# Fitting a helical minibinder to a LysR family protein

How can a small protein cover a long, mostly nonpolar surface and still meet the charged groups along its edges? That was the problem posed by this site on a regulatory helix-turn-helix LysR family protein from Actinomycetes.

The target sequence: MTRPSIEQLRIFLAVYRLGSINKAALEIGLSQPTVTAQLRSLEKALGHQLFLRGPRGVRPTAAAEKLADGAGPLVAELEEFLRTAAVEYAG

The starting design, a minibinder of 65 residues: VDEDDLDDDDDDFAAFGRAALSDLTALVLASGSASSASTISSLRRRLLSIIRRLMRFIRDFRRSS

Co-folded model of the target and the binder:
């Protein structure tokens, strides 16, 4: 059974914010095929389609909007916590 | 709440939390920080609070339409 991961959520949030798999791939430092595969794995794990592909790129579904609204702040809180702790205690 | 609360292996979030806690523990110990046990305990509580809220949200999201 496919399970969601923090990395997959980070990829999702980048694609959601940027509206483009290409731009998200550049920001994260992954290839476009890798970003696409991770998004499909996340959709399977959650049981919801998150993006629709069209001639103008990707468009979020209602499920994607709900996921971003709920998980987005939590992932941001987690990343801020880890960044702050790493800076404070880096030797 | 200790690491036993993250023994649910159905989610990669629990594994992420255990790895992140291990890394933070190592950083605090290497820094020579006074009161390392108190610091590690505080960081553990804060990290686990975020991870548990995320796991709960994702669980509920997977069950909704």

The binder's first helix ran from the target's N-terminal segment past L78 and F81 to Y89. Its second helix came back along the target's long C-terminal helix and ended near target L46 and H48. All structures and outcomes here came from a structural model, so they are plausible predictions that no experiment has checked.

Each step was made on the best design so far and compared with it. Edits always name binder residues.

## 1. F16Y/D23R/S35D

Binder F16 lay against target I6, L78 and L82, while D23 and S35 had no lasting contact. The combination was predicted to be beneficial and was carried forward.

Y16 kept the same partners, and the other new side chains stayed off the target. The contacts did not explain the gain, and no single edit could take the credit.

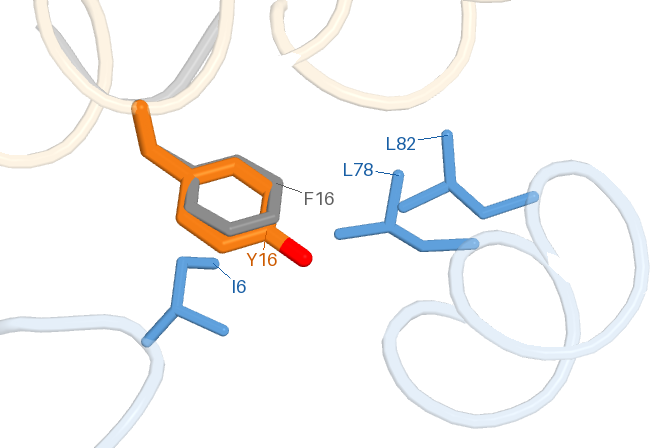
F16Y beside target I6, L78 and L82, with the old side chain gray, the new one orange and target residues blue. Here and below, any dashes link polar atoms that lie close in one sampled model; the discussion ignores those that don't recur across predictions.

## 2. F13M/L27K/L54F

Binder F13 covered target P4, S5, I6 and L9, L27 touched target A86, and L54 sat among target L9, A71 and L74. Predicted binding was far weaker.

M13 held only target S5 and I6, and K27 merely grazed the surface. F54 left target A71 and reached I6 and V75, while binder I58 lost target L9. Disturbed packing around L9 was a plausible cause.

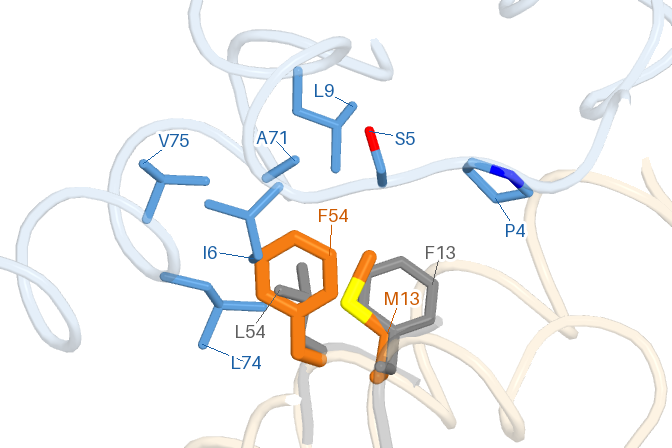
L54F and F13M with target P4, S5, I6, L9, A71, L74 and V75.

## 3. R53L/F57H/F61W

On the second helix, R53 touched target L74 and formed a salt bridge with E77. F57 covered target L67, G70 and A71, and F61 nestled among target L46, H48, A63, K66 and L67. This variant underperformed in silico.

H57 and W61 made hydrogen bonds to the target backbone, and binder R46 took over the salt bridge that L53 could not form. Those gains may not have repaid the cost of putting a polar histidine on a nonpolar patch.

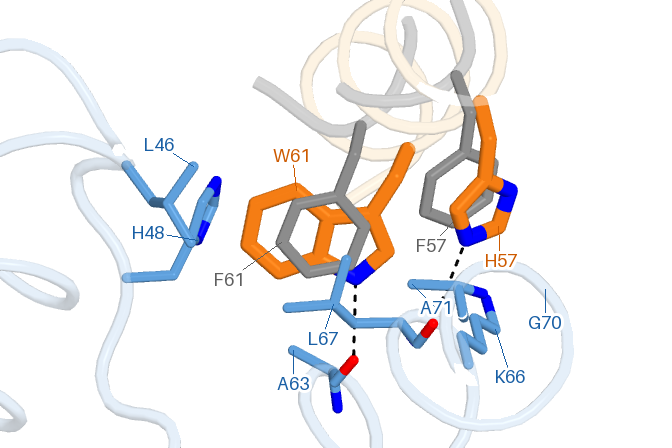
F61W and F57H with target L46, H48, A63, K66, L67, G70 and A71.

## 4. L54Y

Binder L54, the neighbor of target L9, A71 and L74, became tyrosine. The edit was predicted to be severely damaging.

Y54 lost target A71, and binder F13 shifted from target P4, S5 and L9 toward L78. The larger side chain apparently displaced a residue on the other helix, spreading the disruption.

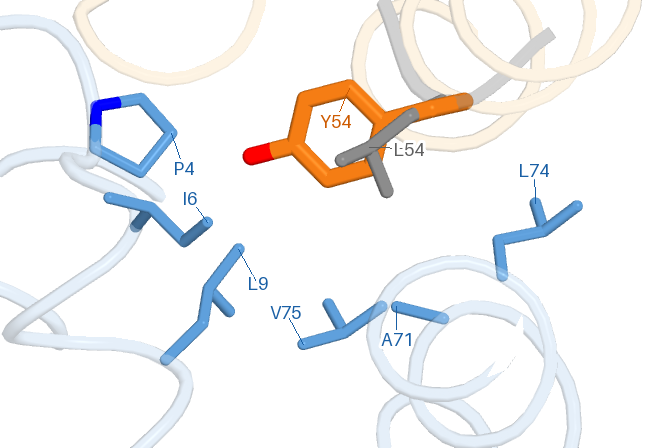
L54Y with target P4, I6, L9, A71, L74 and V75.

## 5. D7Q/I51S/L54A

Binder D7 had no stable partner, I51 touched target L78, and L54 met target L9, A71 and L74. These edits were expected to reduce affinity greatly.

Q7 and S51 made no lasting contact, A54 reached only target L74, and binder F13 lost target P4 and S5. The smaller side chains probably left the middle of the interface underfilled.

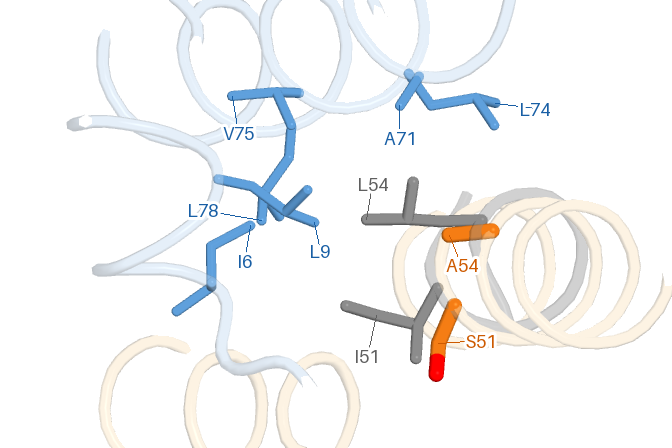
L54A and I51S with target I6, L9, A71, L74, V75 and L78.

## 6. F57L

The ring of binder F57 lay across target L67, G70 and A71. With leucine in its place, predicted binding was weaker.

L57 traded target L67 for L74, and binder L54 lost target L9 and A71. Glycine and alanine leave a shallow patch on a helix, which a broad ring probably covered better than a branched chain.

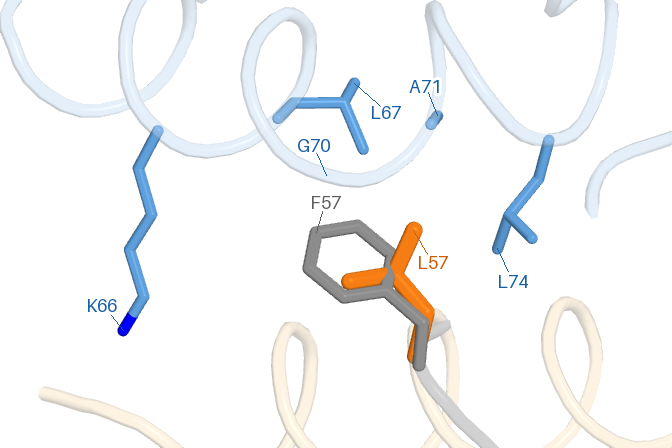
F57L with target K66, L67, G70, A71 and L74.

## 7. Y16P/L47Y/I51G

Binder Y16 touched target I6, L78 and L82, while L47 and I51 met target F81 and L78, respectively. The set was predicted to be strongly deleterious.

Y47 spread over target L78, F81 and L82, but P16 disengaged and G51 hardly reached L78. Proline and glycine both tend to destabilize a helix interior, which may have compounded the loss of nonpolar surface.

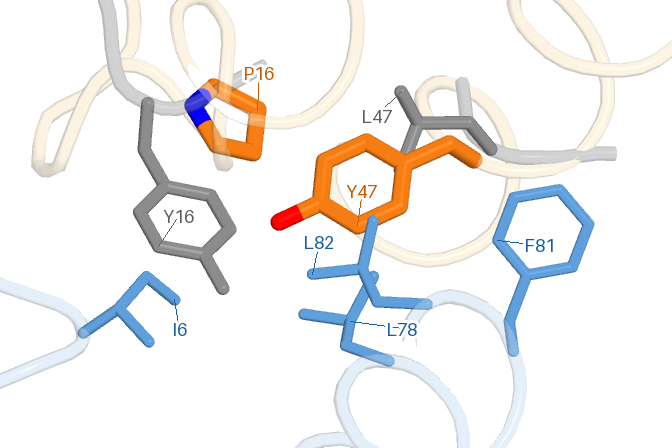
L47Y and Y16P with target I6, L78, F81 and L82.

## 8. S31G/R53K/F61I

Binder S31 brushed target Y89, R53 paired with target E77, and F61 filled the space between target L46 and L67. Together, the edits were expected to reduce affinity.

G31 had no steady partner, and K53 kept its charge but lost the salt bridge. I61 retained a backbone hydrogen bond to target H48, yet its side chain met only L46 and K66. Either the missing bridge or the emptier pocket could have been responsible.

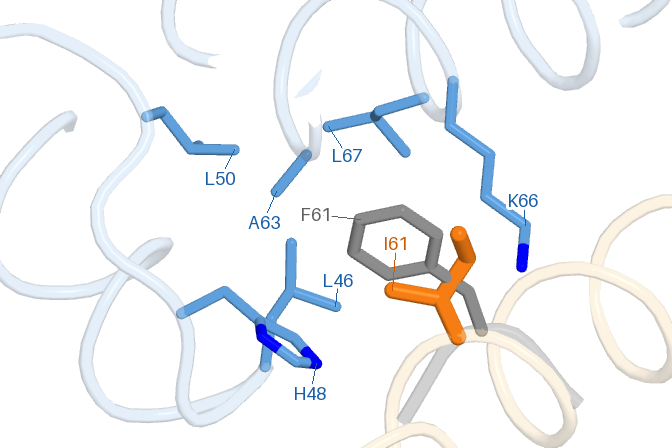
F61I with target L46, H48, L50, A63, K66 and L67.

## 9. D12P

Near the start of the first helix, binder D12 touched target S5. Proline was predicted to be advantageous here, and it joined the best design so far.

P12 rested against target R3 and P4 as well as S5. Proline is well suited to a helix's first turn, where no backbone NH is needed, so it may have stiffened this end while widening the contact.

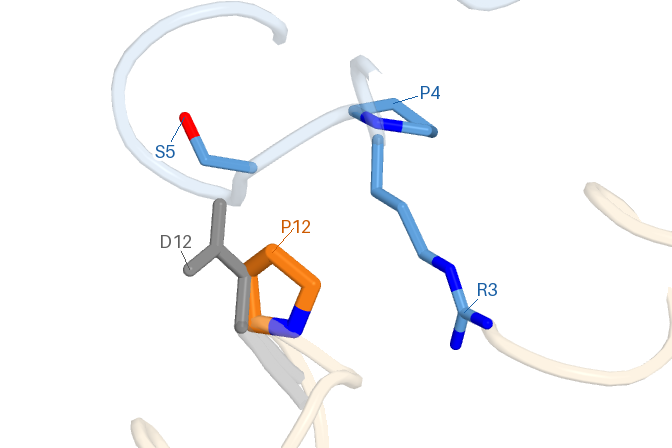
D12P with target R3, P4 and S5.

## 10. G17A/A30R/S36P

Binder G17 and A30 lay in the first helix and S36 early in the second, all without steady target contact. The variant outperformed the best design so far in silico and replaced it.

The new residues had no steady contacts either. Alanine in place of a helical glycine, or proline at a helix start, might have stabilized the fold, but their effects were not separated.

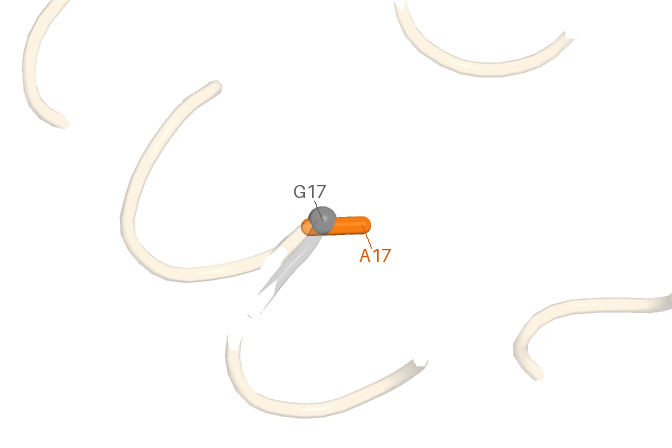
G17A, with no target residue close enough to be drawn.

## 11. L27M

Binder L27 leaned on target A86. Methionine was predicted to be neutral, so leucine stayed.

M27 touched the same alanine, suggesting that either nonpolar chain could supply this modest contact.

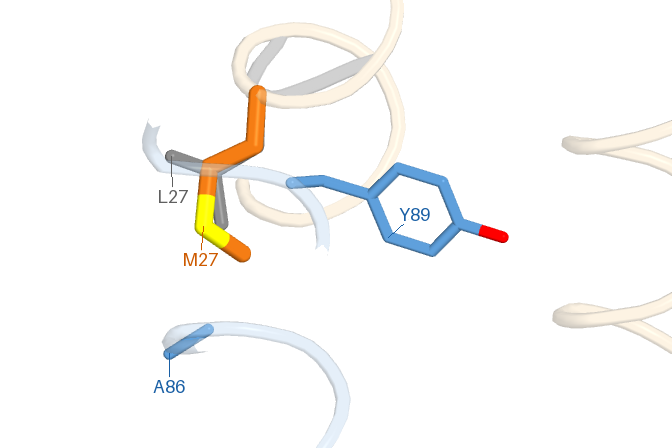
L27M with target A86 and Y89.

## 12. L54Y

In the updated binder, L54 still met target L9, A71 and L74. The tyrosine variant underperformed by a wide margin in silico.

Y54 retained only target L9. Binder P12 and F13 both lost target P4, and F13 also lost S5. As in step 4, the ring seemed to push the first helix out of position.

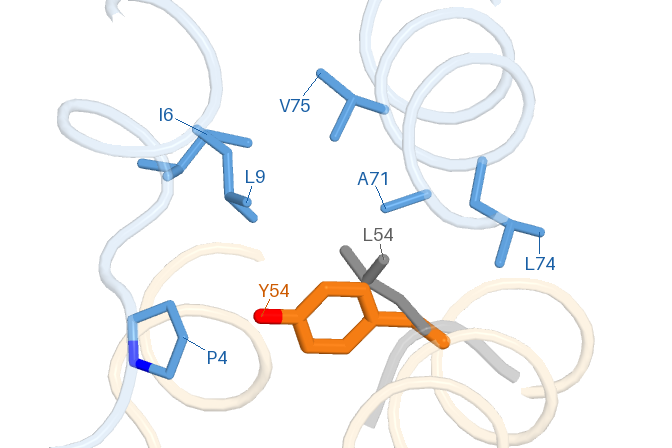
L54Y among target P4, I6, L9, A71, L74 and V75.

## 13. Y16F/A20F/L43F

Binder Y16 lay on target I6, L78 and L82, A20 grazed target L82, and L43 touched target F81 and Y89. Predicted binding became much weaker.

F16 kept its partners, F20 reached target F81 and L82, and F43 added target A85. However, binder L24 lost target F81 and binder L27 lost target A86. The added rings may have crowded out existing contacts.

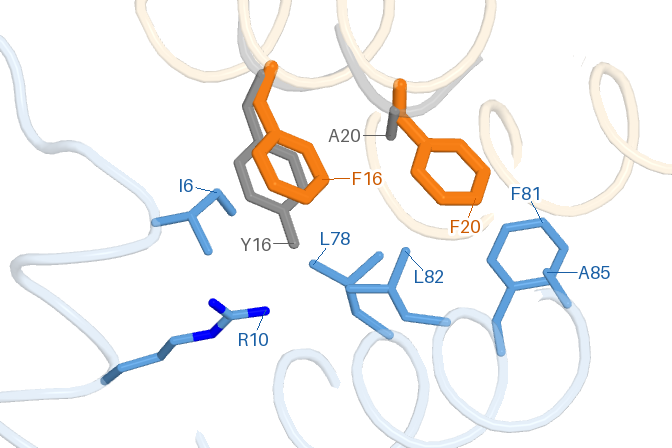
Y16F and A20F with target I6, R10, L78, F81, L82 and A85.

## 14. D9E/D11E/R62I

Binder D9 had no regular partner, and D11 just reached target R3. R62 touched target L46 and hydrogen-bonded to the backbone of A45. The edits were predicted to be tolerated, without gain, and were not kept.

E9 stayed free, E11 settled against target R3, and binder I58 gained target P4. I62 kept target L46 without the hydrogen bond. These peripheral changes may have been small or may have cancelled.

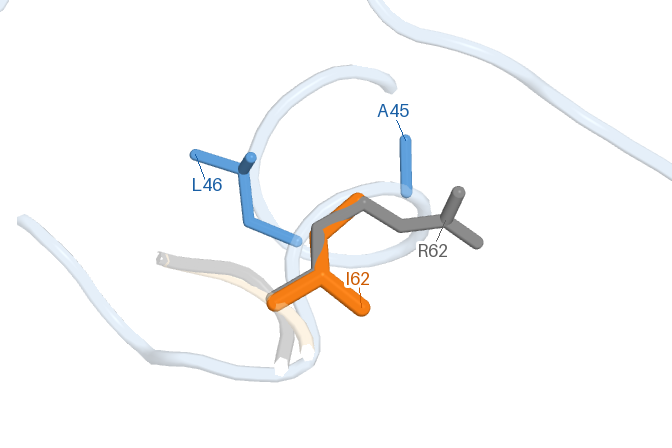
R62I with target A45 and L46.

## 15. D8E/Y16L/F57H

Binder D8 formed a salt bridge with target R3, Y16 spanned target I6, L78 and L82, and F57 covered target L67, G70 and A71. A large reduction in affinity was expected from this set.

E8 lost the bridge, L16 reached only target I6, and H57 lost target L67. All three positions gave something up, so the cost was possibly shared.

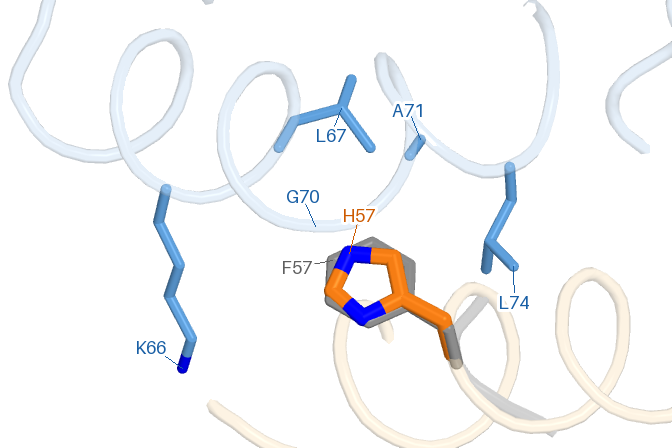
F57H with target K66, L67, G70, A71 and L74.

## 16. R53N/L54W/F61W

Binder R53 paired with target E77, L54 met target L9, A71 and L74, and F61 occupied the pocket by target L46 and H48. The combination was predicted to be highly damaging.

N53 lost the salt bridge, while W61 kept the pocket's contacts. W54 added target P4, but binder F13 lost P4 and S5. This echoed the tyrosine variants and again suggested crowding at position 54.

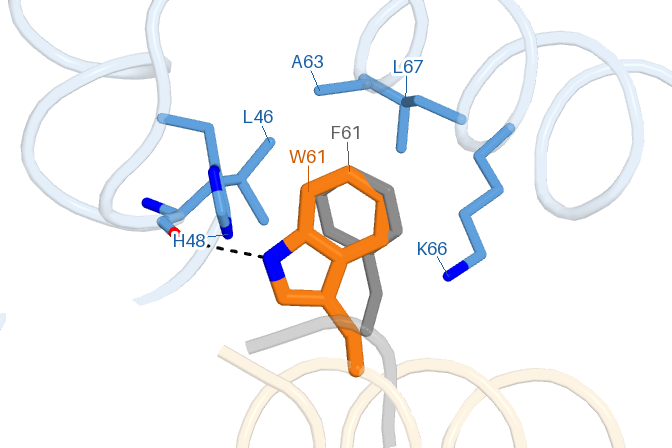
F61W with target L46, H48, A63, K66 and L67.

## 17. D11E

In the binder's N-terminal loop, D11 made glancing contact with target R3. Glutamate left predicted binding about the same and was not adopted.

The longer E11 lay against that arginine, but a contact on a presumably mobile, solvated loop may have been worth little.

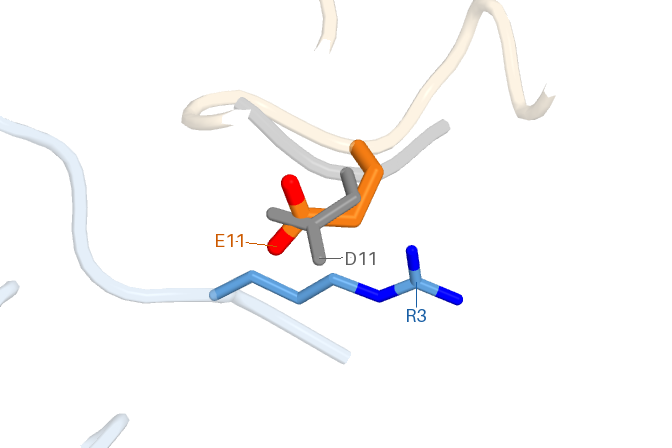
D11E with target R3.

## 18. R62I

Binder R62 touched target L46 and donated a hydrogen bond to the backbone of A45. Isoleucine was predicted to be neutral, and arginine remained.

I62 preserved only the contact with target L46. The hydrogen bond appeared dispensable, perhaps because water could replace it.

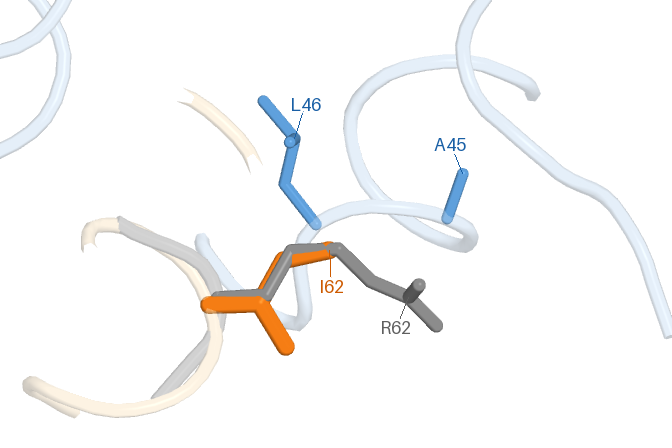
R62I beside target A45 and L46.

## 19. V28L/L43E/L47I

Binder V28 touched target Y89, L47 touched target F81, and L43 met both rings. In silico, the variant underperformed badly.

L28 and I47 kept their partners, but E43 lost target Y89. Binder I50 also lost target F81, among other shifts. A carboxylate in this aromatic patch was a likely liability, though it was never tested alone.

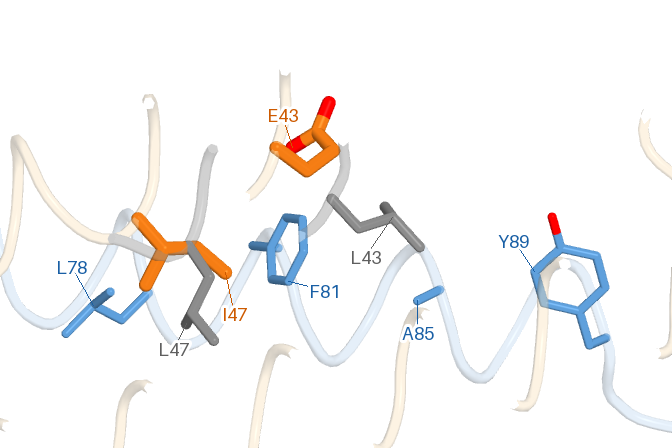
L43E and L47I with target L78, F81, A85 and Y89.

## What this target wants from a binder

The best design overall came from step 10 and carried D12P/F16Y/G17A/D23R/A30R/S35D/S36P. Its predicted binding was far stronger than that of the start, and its interface was modelled with confidence.

The final sequence: VDEDDLDDDDDPFAAYARAALSRLTALVLRSGSADPASTISSLRRRLLSIIRRLMRFIRDFRRSS

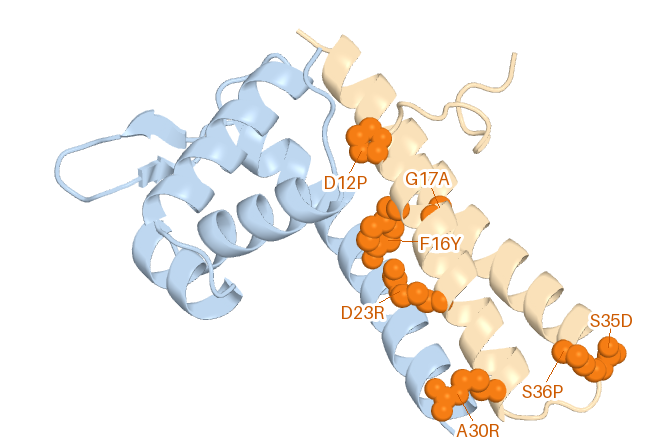
The final complex, with the target pale blue, the binder pale orange and side chains that differ from the start as orange spheres.

The predictions favored a closely fitted nonpolar core. The clearest preference was for leucine at binder position 54, against target L9, A71 and L74. Tyrosine alone was strongly disfavored there, as were combinations containing phenylalanine, tryptophan or alanine. Each also loosened binder residue 13 from the target's N-terminal segment. At binder position 57, phenylalanine was preferred to leucine over the shallow patch at target G70 and A71.

Combined edits gave less direct support for keeping aromatic rings at binder positions 13, 16 and 61, and aliphatic chains at 43, 47 and 51 along target L78, F81 and Y89. The same caution applied to the salt bridges from binder D8 to target R3 and from binder R53 to target E77. Binder positions 11, 27 and 62 accepted the replacements tried.

The predicted gains came from proline at binder position 12 and from groups of edits lying mostly outside the interface. Overall, the predictions favored preserving the core while refining helix starts and the surrounding scaffold. They argued against crowding or hollowing that core, putting polar groups on its nonpolar patches, and placing proline or glycine in the middle of a contact helix.